# Nanobody mutations at the surface of a YchJ-like domain

A tryptophan on a β-strand, grouped with a tyrosine, a phenylalanine and several isoleucines, is the landmark of the site examined here. The target is a YchJ-like middle NTF2-like domain-containing protein from a Gammaproteobacteria bacterium, and the binder is a 113-residue nanobody. All structures are predicted, and every binding outcome is computed from them rather than measured.

Target sequence: MKKQSPCPCNSGDLYASCCEPVLNGKLPRTAEQLMRSRYTAFTQNNEAYLLLSWHRSTRPKALNLADEKKIKWVDLKVLGHDPGETSAIVEFIARYKINGKAGKIHERSRFIKEGDRWFYVDGDQY

Starting nanobody: QVQLQESGGGLVQPGGSLRLSCAASGTTIRLTKMGWYRQAPGKERELVASINFVGYKLYAESVEGRFTISRDNVKNTLYLQMNSLKPEDTAMYYCRDYSYDSWGQGTQVTVSS

A model of the two together, with the target as the first chain:
């Protein structure tokens, strides 16, 4: 269904060459790649992936994404990143609509790497 | 074990403002869905406002434009800024952590003319 679709993360690549392998178990090489895969997981209501990629120190017990189906994600824009070997920051804007009304999430997200795996930790929203 | 403690309630005149706080421990409120509920005497508890893990905010129709939910990651504290208060806002206000389905003890808000 999405073999030729643009990736929801707005990377400019096809879904099958961008987020799909990562969602299916390929390890992200960078925190930005993880962040993009997590955005795509949100567009797909993929709660399991979101919890799996969330660092245990901050991971919620549940996200209740079924209650949030009214959110229609519009696009993602990565504003910048501060890469590092074991920690990184990625800043982004994600735009959405609910009941026809536009909104946005502007976040500076913190990521850490343990072993070969990047995890989302938390972030500041503006 | 999740613990939620509300504060900031009180007696105010109509048109006044209050800011409620909910200090949390045993949960990271930034990363979970949180909410404020209220219960007036003789009525059922009702949702006032919620904020989900991406920061999307939802308000009851009766408070939209007057109340603002927010949170402070450093203090692990949820807030409800209540402006233009009306007598019908009089209620016990409760904080909720949806991930653990946990509730605070409540803080009383009384708006009297």
């Amino acid at each position: 269904m999405k073999k030729q679709s643009p990736c929801p993360c707005n990377s400019g690549d096809l879904y099958a060459s961008c987020c799909e392998p990562v969602l299916n178990g390929k390890l992200p090489r960078t925190a930005e790649q993880l962040m993009r895969s997590r955005y795509t997981a949100f567009t797909q209501n993929n709660e399991a992936y979101l919890l799996l990629s969330w660092h245990r120190s901050t991971r919620p017990k549940a996200l209740n994404l079924a209650d949030e189906k009214k959110i229609k994600w519009v696009d993602l824009k990565v504003l910048g990143h501060d890469p590092g070997e074991t920690s990184a920051i990625v800043e982004f804007i994600a735009r959405y609509k609910i009941n026809g009304k536009a909104g946005k999430i502007h976040e500076r997200s913190r990521f850490i790497k343990e072993g070969d795996r990047w995890f989302y930790v938390d972030g500041d929203q503006y | 074990q999740v613990q939620l403690q509300e504060s900031g309630g009180g007696l105010v005149q109509p048109g006044g403002s209050l800011r409620l706080s909910c200090a949390a421990s045993g949960t990271t409120i930034r990363l979970t869905k949180m909410g404020w509920y209220r219960q007036a005497p003789g009525k059922e508890r009702e949702l006032v406002a919620s904020i989900n893990f991406v920061g999307y905010k939802l308000y009851a129709e009766s408070v939209e434009g007057r109340f603002t939910i927010s949170r402070d990651n450093v203090k692990n504290t949820l807030y409800l800024q209540m402006n233009s208060l009306k007598p019908e806002d009089t209620a016990m206000y409760y904080c909720r952590d949806y991930s653990y389905d946990s509730w605070g003890q409540g803080t009383q808000v009384t708006v009297s003319s």

Residues are numbered sequentially along each chain, not by an antibody scheme. Each design is made from, and compared with, the best one so far, called the working design. The starting nanobody fills that role first, although it cannot be placed reliably on the target.

## 1. R30Q and F53K

With R30Q in CDR1 and F53K in CDR2, the nanobody is probably a worse binder. One mutation removes a positive charge, and the other replaces an aromatic ring with a flexible, charged chain. Neither this design nor its parent has a dependable binding mode, so the comparison is uncertain and contacts cannot explain it. Both mutations are dropped.

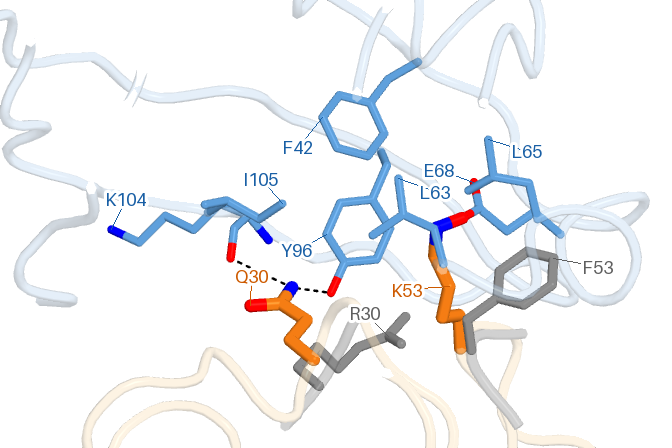
F53K and R30Q near target Phe42, Leu65, Glu68 and Ile105, with the old binder laid onto the new pose, old side chains gray, new ones orange and target residues blue. Only one of the repeated predictions is pictured each time, with dashes for its possible hydrogen bonds; the text follows the consensus of the predictions, so the two can differ.

## 2. V54Y and G55L

If V54Y and G55L are built into CDR2, the target is predicted to find the nanobody a looser partner. Both add bulk, and losing glycine also restricts the backbone shapes open to the loop. The placement is still unreliable, so any structural reason would be a guess. The starting sequence stays.

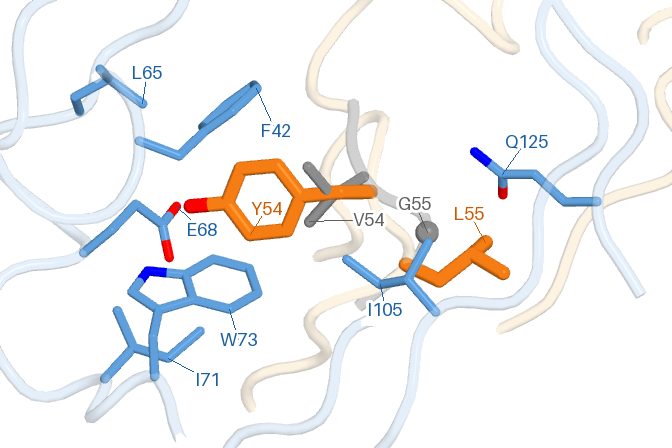
V54Y and G55L with target Phe42, Leu65, Ile71, Trp73 and Ile105.

## 3. K33N

Following K33N in CDR1, the nanobody is expected to bind less tightly. A long, positive side chain becomes a short, neutral amide, but the models again settle on no trustworthy arrangement that could show why this matters. Binder Lys33 is kept.

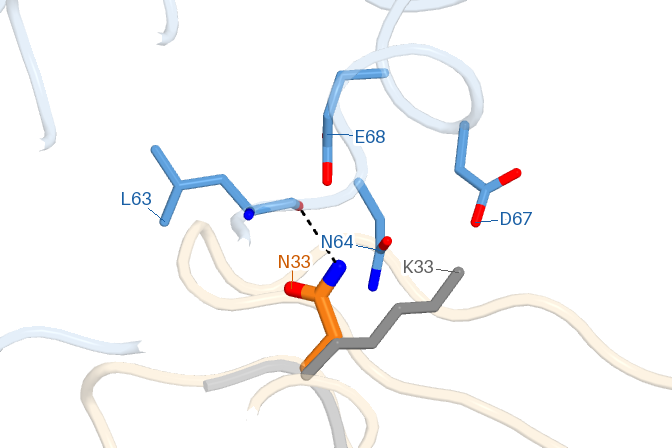
K33N with target Leu63, Asn64, Asp67 and Glu68.

## 4. L31Y and V54I

Together, L31Y in CDR1 and V54I in CDR2 strongly favor predicted binding. A credible complex appears for the first time. Binder Tyr31 lies against target Trp54, Pro60 and Asp122, while binder Ile54 nestles among target Ile71, Trp73, Tyr96 and Ile105.

Tyrosine offers a broad ring with a polar tip, which plausibly suits a patch that mixes rings with an acidic residue. Isoleucine matches the largely hydrophobic cluster around target Trp73. This comparison cannot divide the credit between them, and both enter the working design.

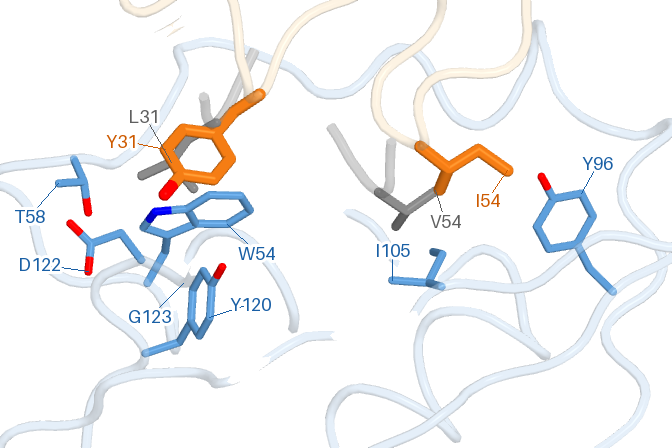
L31Y and V54I with target Trp54, Tyr96, Ile105, Tyr120 and Asp122.

## 5. Y98H

Y98H in CDR3 is probably a neutral change for binding. Tyrosine and histidine each only graze target Asn64, which suggests that this side chain contributes little. Binder Arg30 picks up contact with target Gln125, to no evident benefit. The working design retains Tyr98.

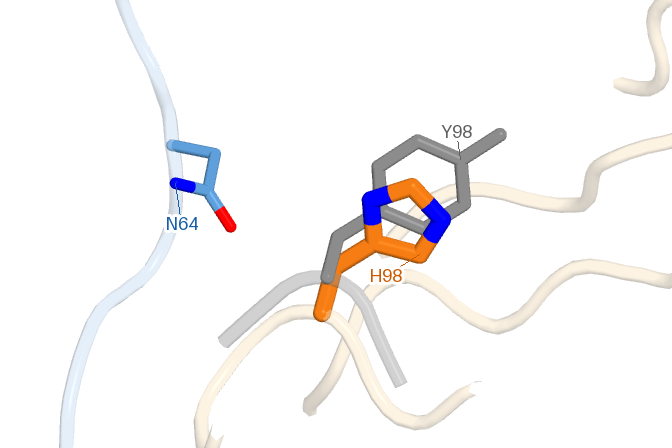
Y98H beside target Asn64.

## 6. T28I and I54V

Given T28I in CDR1 and I54V in CDR2, the target should find the nanobody a tighter partner, according to the models. Binder Thr28 has no consistent contact, whereas isoleucine rests against target Thr58, whose methyl group offers a small nonpolar surface. The restored Val54 gives up target Ile71 but keeps Trp73, Tyr96 and Ile105.

Elsewhere, binder Phe53 gains contact with target Trp73, binder Tyr31 leaves target Pro60, and a salt bridge between binder Lys33 and target Glu68 disappears. The gain cannot be assigned to either mutation, but isoleucine at binder position 54 is evidently not required for a defined complex. Both mutations are carried forward.

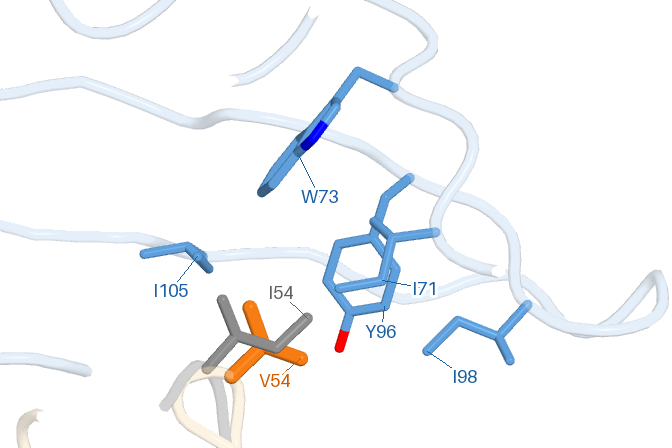
I54V with target Ile71, Trp73, Tyr96, Ile98 and Ile105.

## 7. F53I and S99T

After F53I in CDR2 and S99T in CDR3, the nanobody is predicted to bind far less tightly. In the working design, binder Phe53 is surrounded by target Phe42, Leu65, Glu68, Ile71 and Trp73, and binder Ser99 hydrogen-bonds to the backbone of target Lys61 and Ala62. The mutant can no longer be placed with confidence.

Isoleucine may fill the hydrophobic hollow less well than a flat ring, and threonine's extra methyl may hinder a close approach to the backbone. Either could be responsible, and neither mutation is kept.

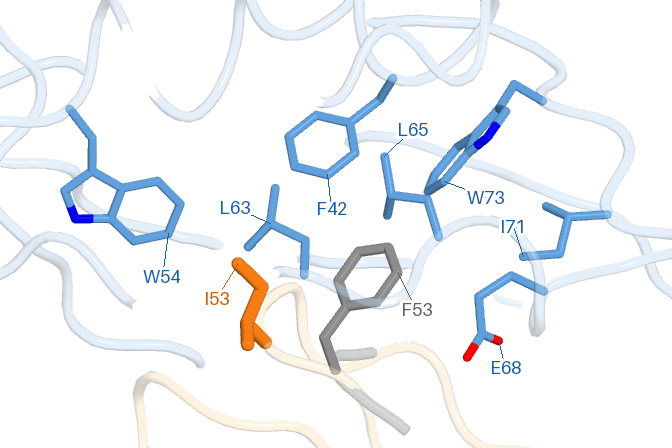
F53I with target Phe42, Leu65, Glu68, Ile71 and Trp73.

## 8. Y56L

Y56L in CDR2 strongly disfavors predicted binding. Binder Tyr56 lies against target Ile98, but leucine moves to target Phe42, Ile71, Trp73 and Tyr96 as the whole nanobody shifts. Binder Phe53 loses target Leu65 and Glu68, and binder Ile28 loses target Thr58.

New contacts, including a salt bridge from binder Lys33 to target Asp67, do not compensate. The leucine seems to compete for hydrophobic surface that binder residues 53 and 54 already cover. Tyr56 stays.

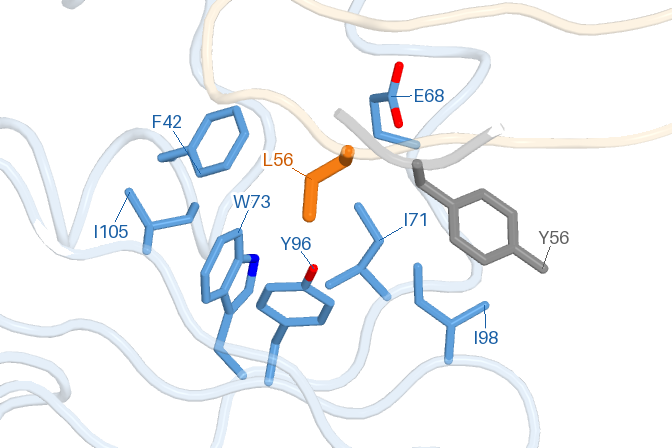
Y56L with target Phe42, Ile71, Trp73, Tyr96 and Ile98.

## 9. T32V

T32V in CDR1 probably makes a better binder. Threonine only brushes target Ala62, whereas valine sits against target Pro60. The two side chains are nearly the same shape, so the likely advantage is that a methyl suits the nonpolar proline ring better than a hydroxyl does.

Two hydrogen bonds also appear, from binder Tyr31 to target Tyr120 and from binder Tyr56 to target Asn99, suggesting a better seating of both loops. This single mutation joins the working design.

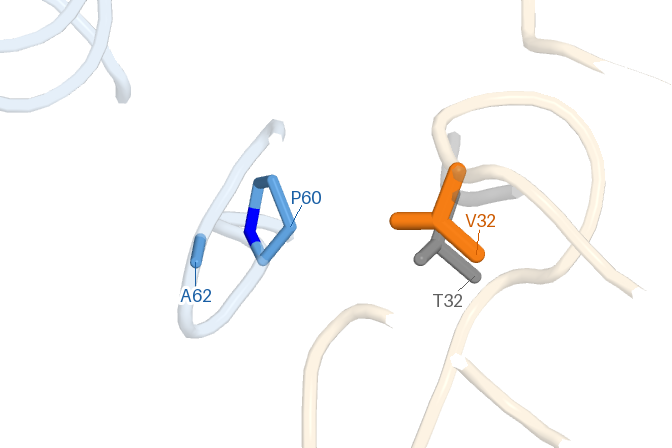
T32V with target Pro60 and Ala62.

## 10. R30I and V54M

If R30I in CDR1 and V54M in CDR2 are introduced, the target is expected to find the nanobody a much looser partner. Binder Arg30 forms a salt bridge with target Glu107, hydrogen-bonds to target Tyr120 and the Gly123 backbone, and touches target Gln125. Binder Val54 now contacts target Ile71, Trp73, Tyr96 and Ile105, with a backbone hydrogen bond to Tyr96.

The mutant has no reliable binding mode. Isoleucine cannot reproduce arginine's polar network, and methionine may be too long for the space valine occupies. Their effects are not separated, and both are discarded.

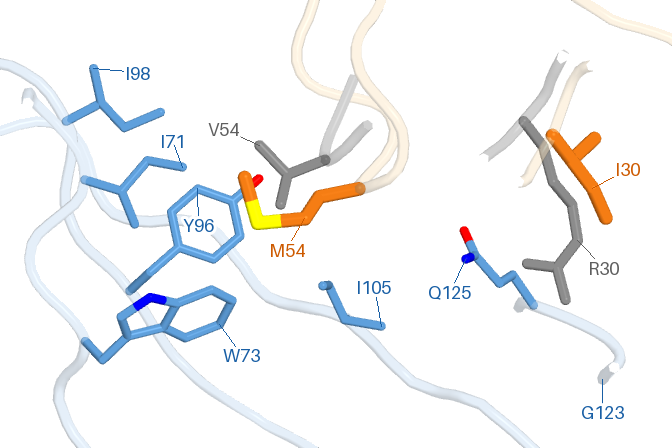
V54M and R30I with target Trp73, Tyr96, Ile105, Gly123 and Gln125.

## 11. Y56F and Y100F

Following Y56F in CDR2 and Y100F in CDR3, predicted binding is weaker. Each mutation removes a hydroxyl. Binder Phe56 keeps target Ile98 and adds Lys70, but the hydrogen bond to target Asn99 is gone. Binder Phe100 lies along target Lys61 just as the tyrosine does.

The lost hydrogen bond is the most visible explanation, although a cost at position 100 cannot be excluded. Both tyrosines remain.

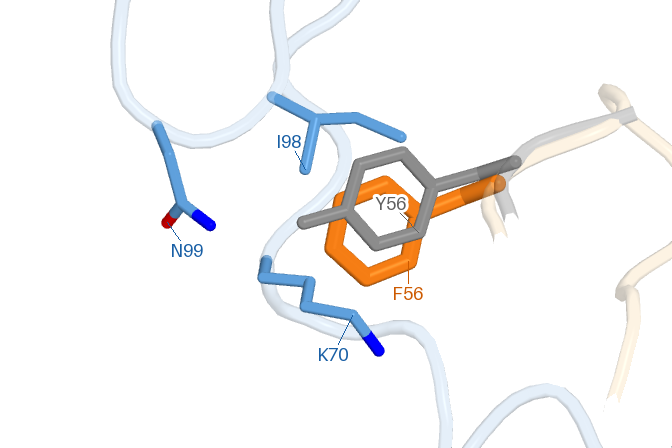
Y56F with target Lys70, Ile98 and Asn99.

## 12. R30L and Y56R

The combination of R30L in CDR1 and Y56R in CDR2 weighs heavily against binding in the models. Binder Leu30 trades the polar network around target Glu107 for contact with Ile105. Binder Arg56 finds no lasting partner, abandoning target Ile98 and Asn99.

The nanobody shifts, moving its Ile28 from target Thr58 to Asp122 and Gln125, while its Tyr31 loses target Tyr120 and gains Phe42. Two anchors are removed at once, which probably explains the rearrangement. The working design is unchanged.

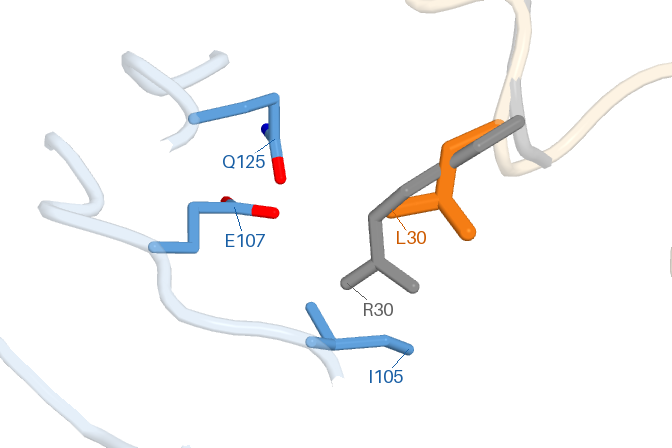
R30L with target Ile105, Glu107 and Gln125, the old binder laid onto the new pose.

## 13. I28T and Y31L

With I28T and Y31L, which restore two starting residues in CDR1, the nanobody is probably a far worse binder. Binder Thr28 fails to hold target Thr58. Binder Leu31 still touches target Trp54 and Tyr120, but loses Asp122 and cannot make the hydrogen bond to Tyr120. Target Glu68 also exchanges contact with binder Phe53 for a salt bridge with binder Lys33.

The result supports Ile28 and Tyr31 as a pair, without showing which matters more. Both stay in the working design.

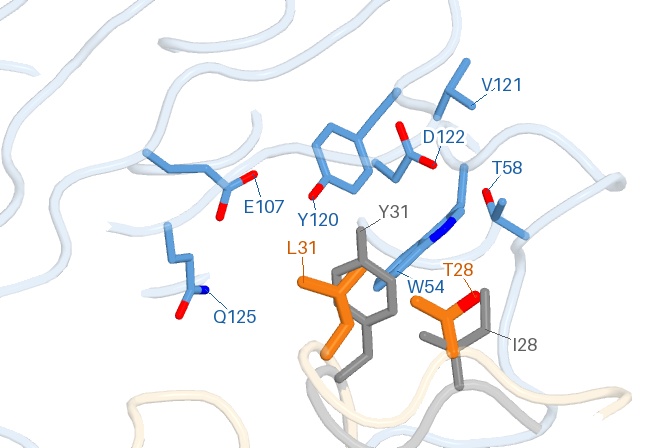
Y31L and I28T with target Trp54, Thr58, Tyr120 and Asp122.

## 14. F53Y

If F53Y is made in CDR2, the target is predicted to find the nanobody a looser partner. Tyrosine keeps the same neighbors as phenylalanine: target Phe42, Leu65, Glu68, Ile71 and Trp73. The salt bridge between binder Lys33 and target Glu68 returns, while binder Tyr31 loses its hydrogen bond to target Tyr120.

A hydroxyl may be costly to bury in this mostly nonpolar hollow, or may nudge the binder out of position. Phe53 is retained.

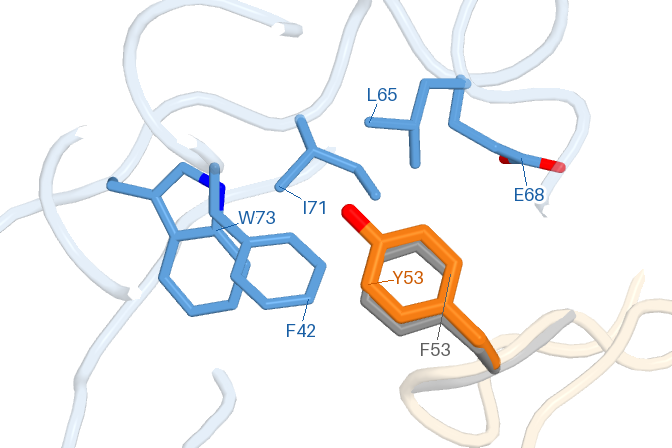
F53Y with target Phe42, Leu65, Glu68, Ile71 and Trp73.

## 15. Y56V and Y100E

After Y56V in CDR2 and Y100E in CDR3, the nanobody is expected to bind much less tightly. Binder Glu100 keeps contact with target Lys61 and adds a salt bridge to it. Binder Val56, however, leaves target Ile98 and Asn99 for Ile71, Trp73, Tyr96 and Ile105, the patch that binder Val54 holds in the working design.

The complex shifts, separating binder Ile28 from target Thr58 and binder Tyr31 from target Tyr120. The resemblance to Y56L points toward position 56, though the glutamate may contribute. Neither mutation is adopted.

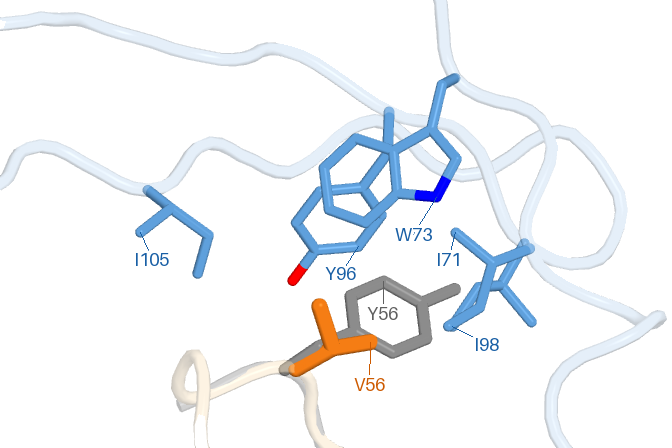
Y56V with target Ile71, Trp73, Tyr96, Ile98 and Ile105, the old binder laid onto the new pose.

## 16. S99R

S99R in CDR3 strongly disfavors computed binding. Serine's hydrogen bonding to the backbone of target Lys61 and Ala62 gives way to a complex that cannot be reliably modelled. Arginine is probably too large for this close approach, and it brings a positive charge near the target lysine. A tight space would also fit the earlier result with S99T, although that mutation is not tested alone. Ser99 stays.

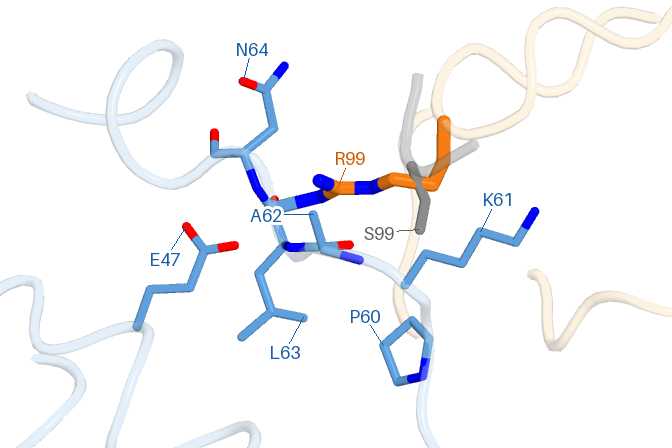
S99R with target Pro60, Lys61, Ala62, Leu63 and Asn64.

## The final design

The best design overall is design 9, which differs from the start by T28I, L31Y and T32V. Its predicted binding is far better than that of the starting nanobody, and its modelled interface is moderately confident.

Final nanobody: QVQLQESGGGLVQPGGSLRLSCAASGTIIRYVKMGWYRQAPGKERELVASINFVGYKLYAESVEGRFTISRDNVKNTLYLQMNSLKPEDTAMYYCRDYSYDSWGQGTQVTVSS

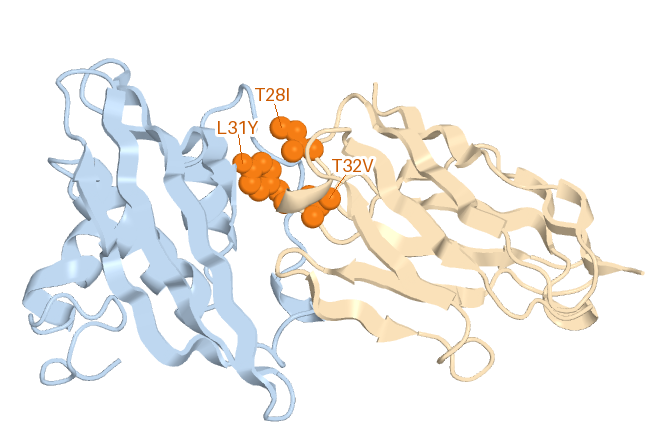
The whole final complex, with the target pale blue, the binder pale orange and the side chains that differ from the start as orange spheres.

## What the predictions favor

In CDR2, the predictions favor phenylalanine at position 53 for the hollow between target Phe42, Leu65, Ile71 and Trp73, and a compact hydrophobic residue such as valine at 54 against target Tyr96 and Ile105. Tyrosine at 56 supplies both a ring for target Ile98 and a hydroxyl for target Asn99. Binder Asn52 hydrogen-bonds to target Glu68 but is never varied.

In CDR1, they favor arginine at 30 for the polar site around target Glu107 and tyrosine at 31 for target Trp54, Tyr120 and Asp122. Branched nonpolar residues at 28 and 32 cover target Thr58 and Pro60. In CDR3, a small serine at 99 suits the target loop backbone and tyrosine at 100 lies along target Lys61, while position 98 accepts histidine as readily as tyrosine.

The changes to avoid, on these models, are a hydroxyl on the ring at binder position 53, a bulky residue at 99 and aliphatic residues at 56, which accompany a displaced complex. Replacing binder Arg30 also looks risky, although it is only tested alongside other mutations. New salt bridges to target Asp67, Glu68 or Lys61 do not rescue designs that disturb these contacts.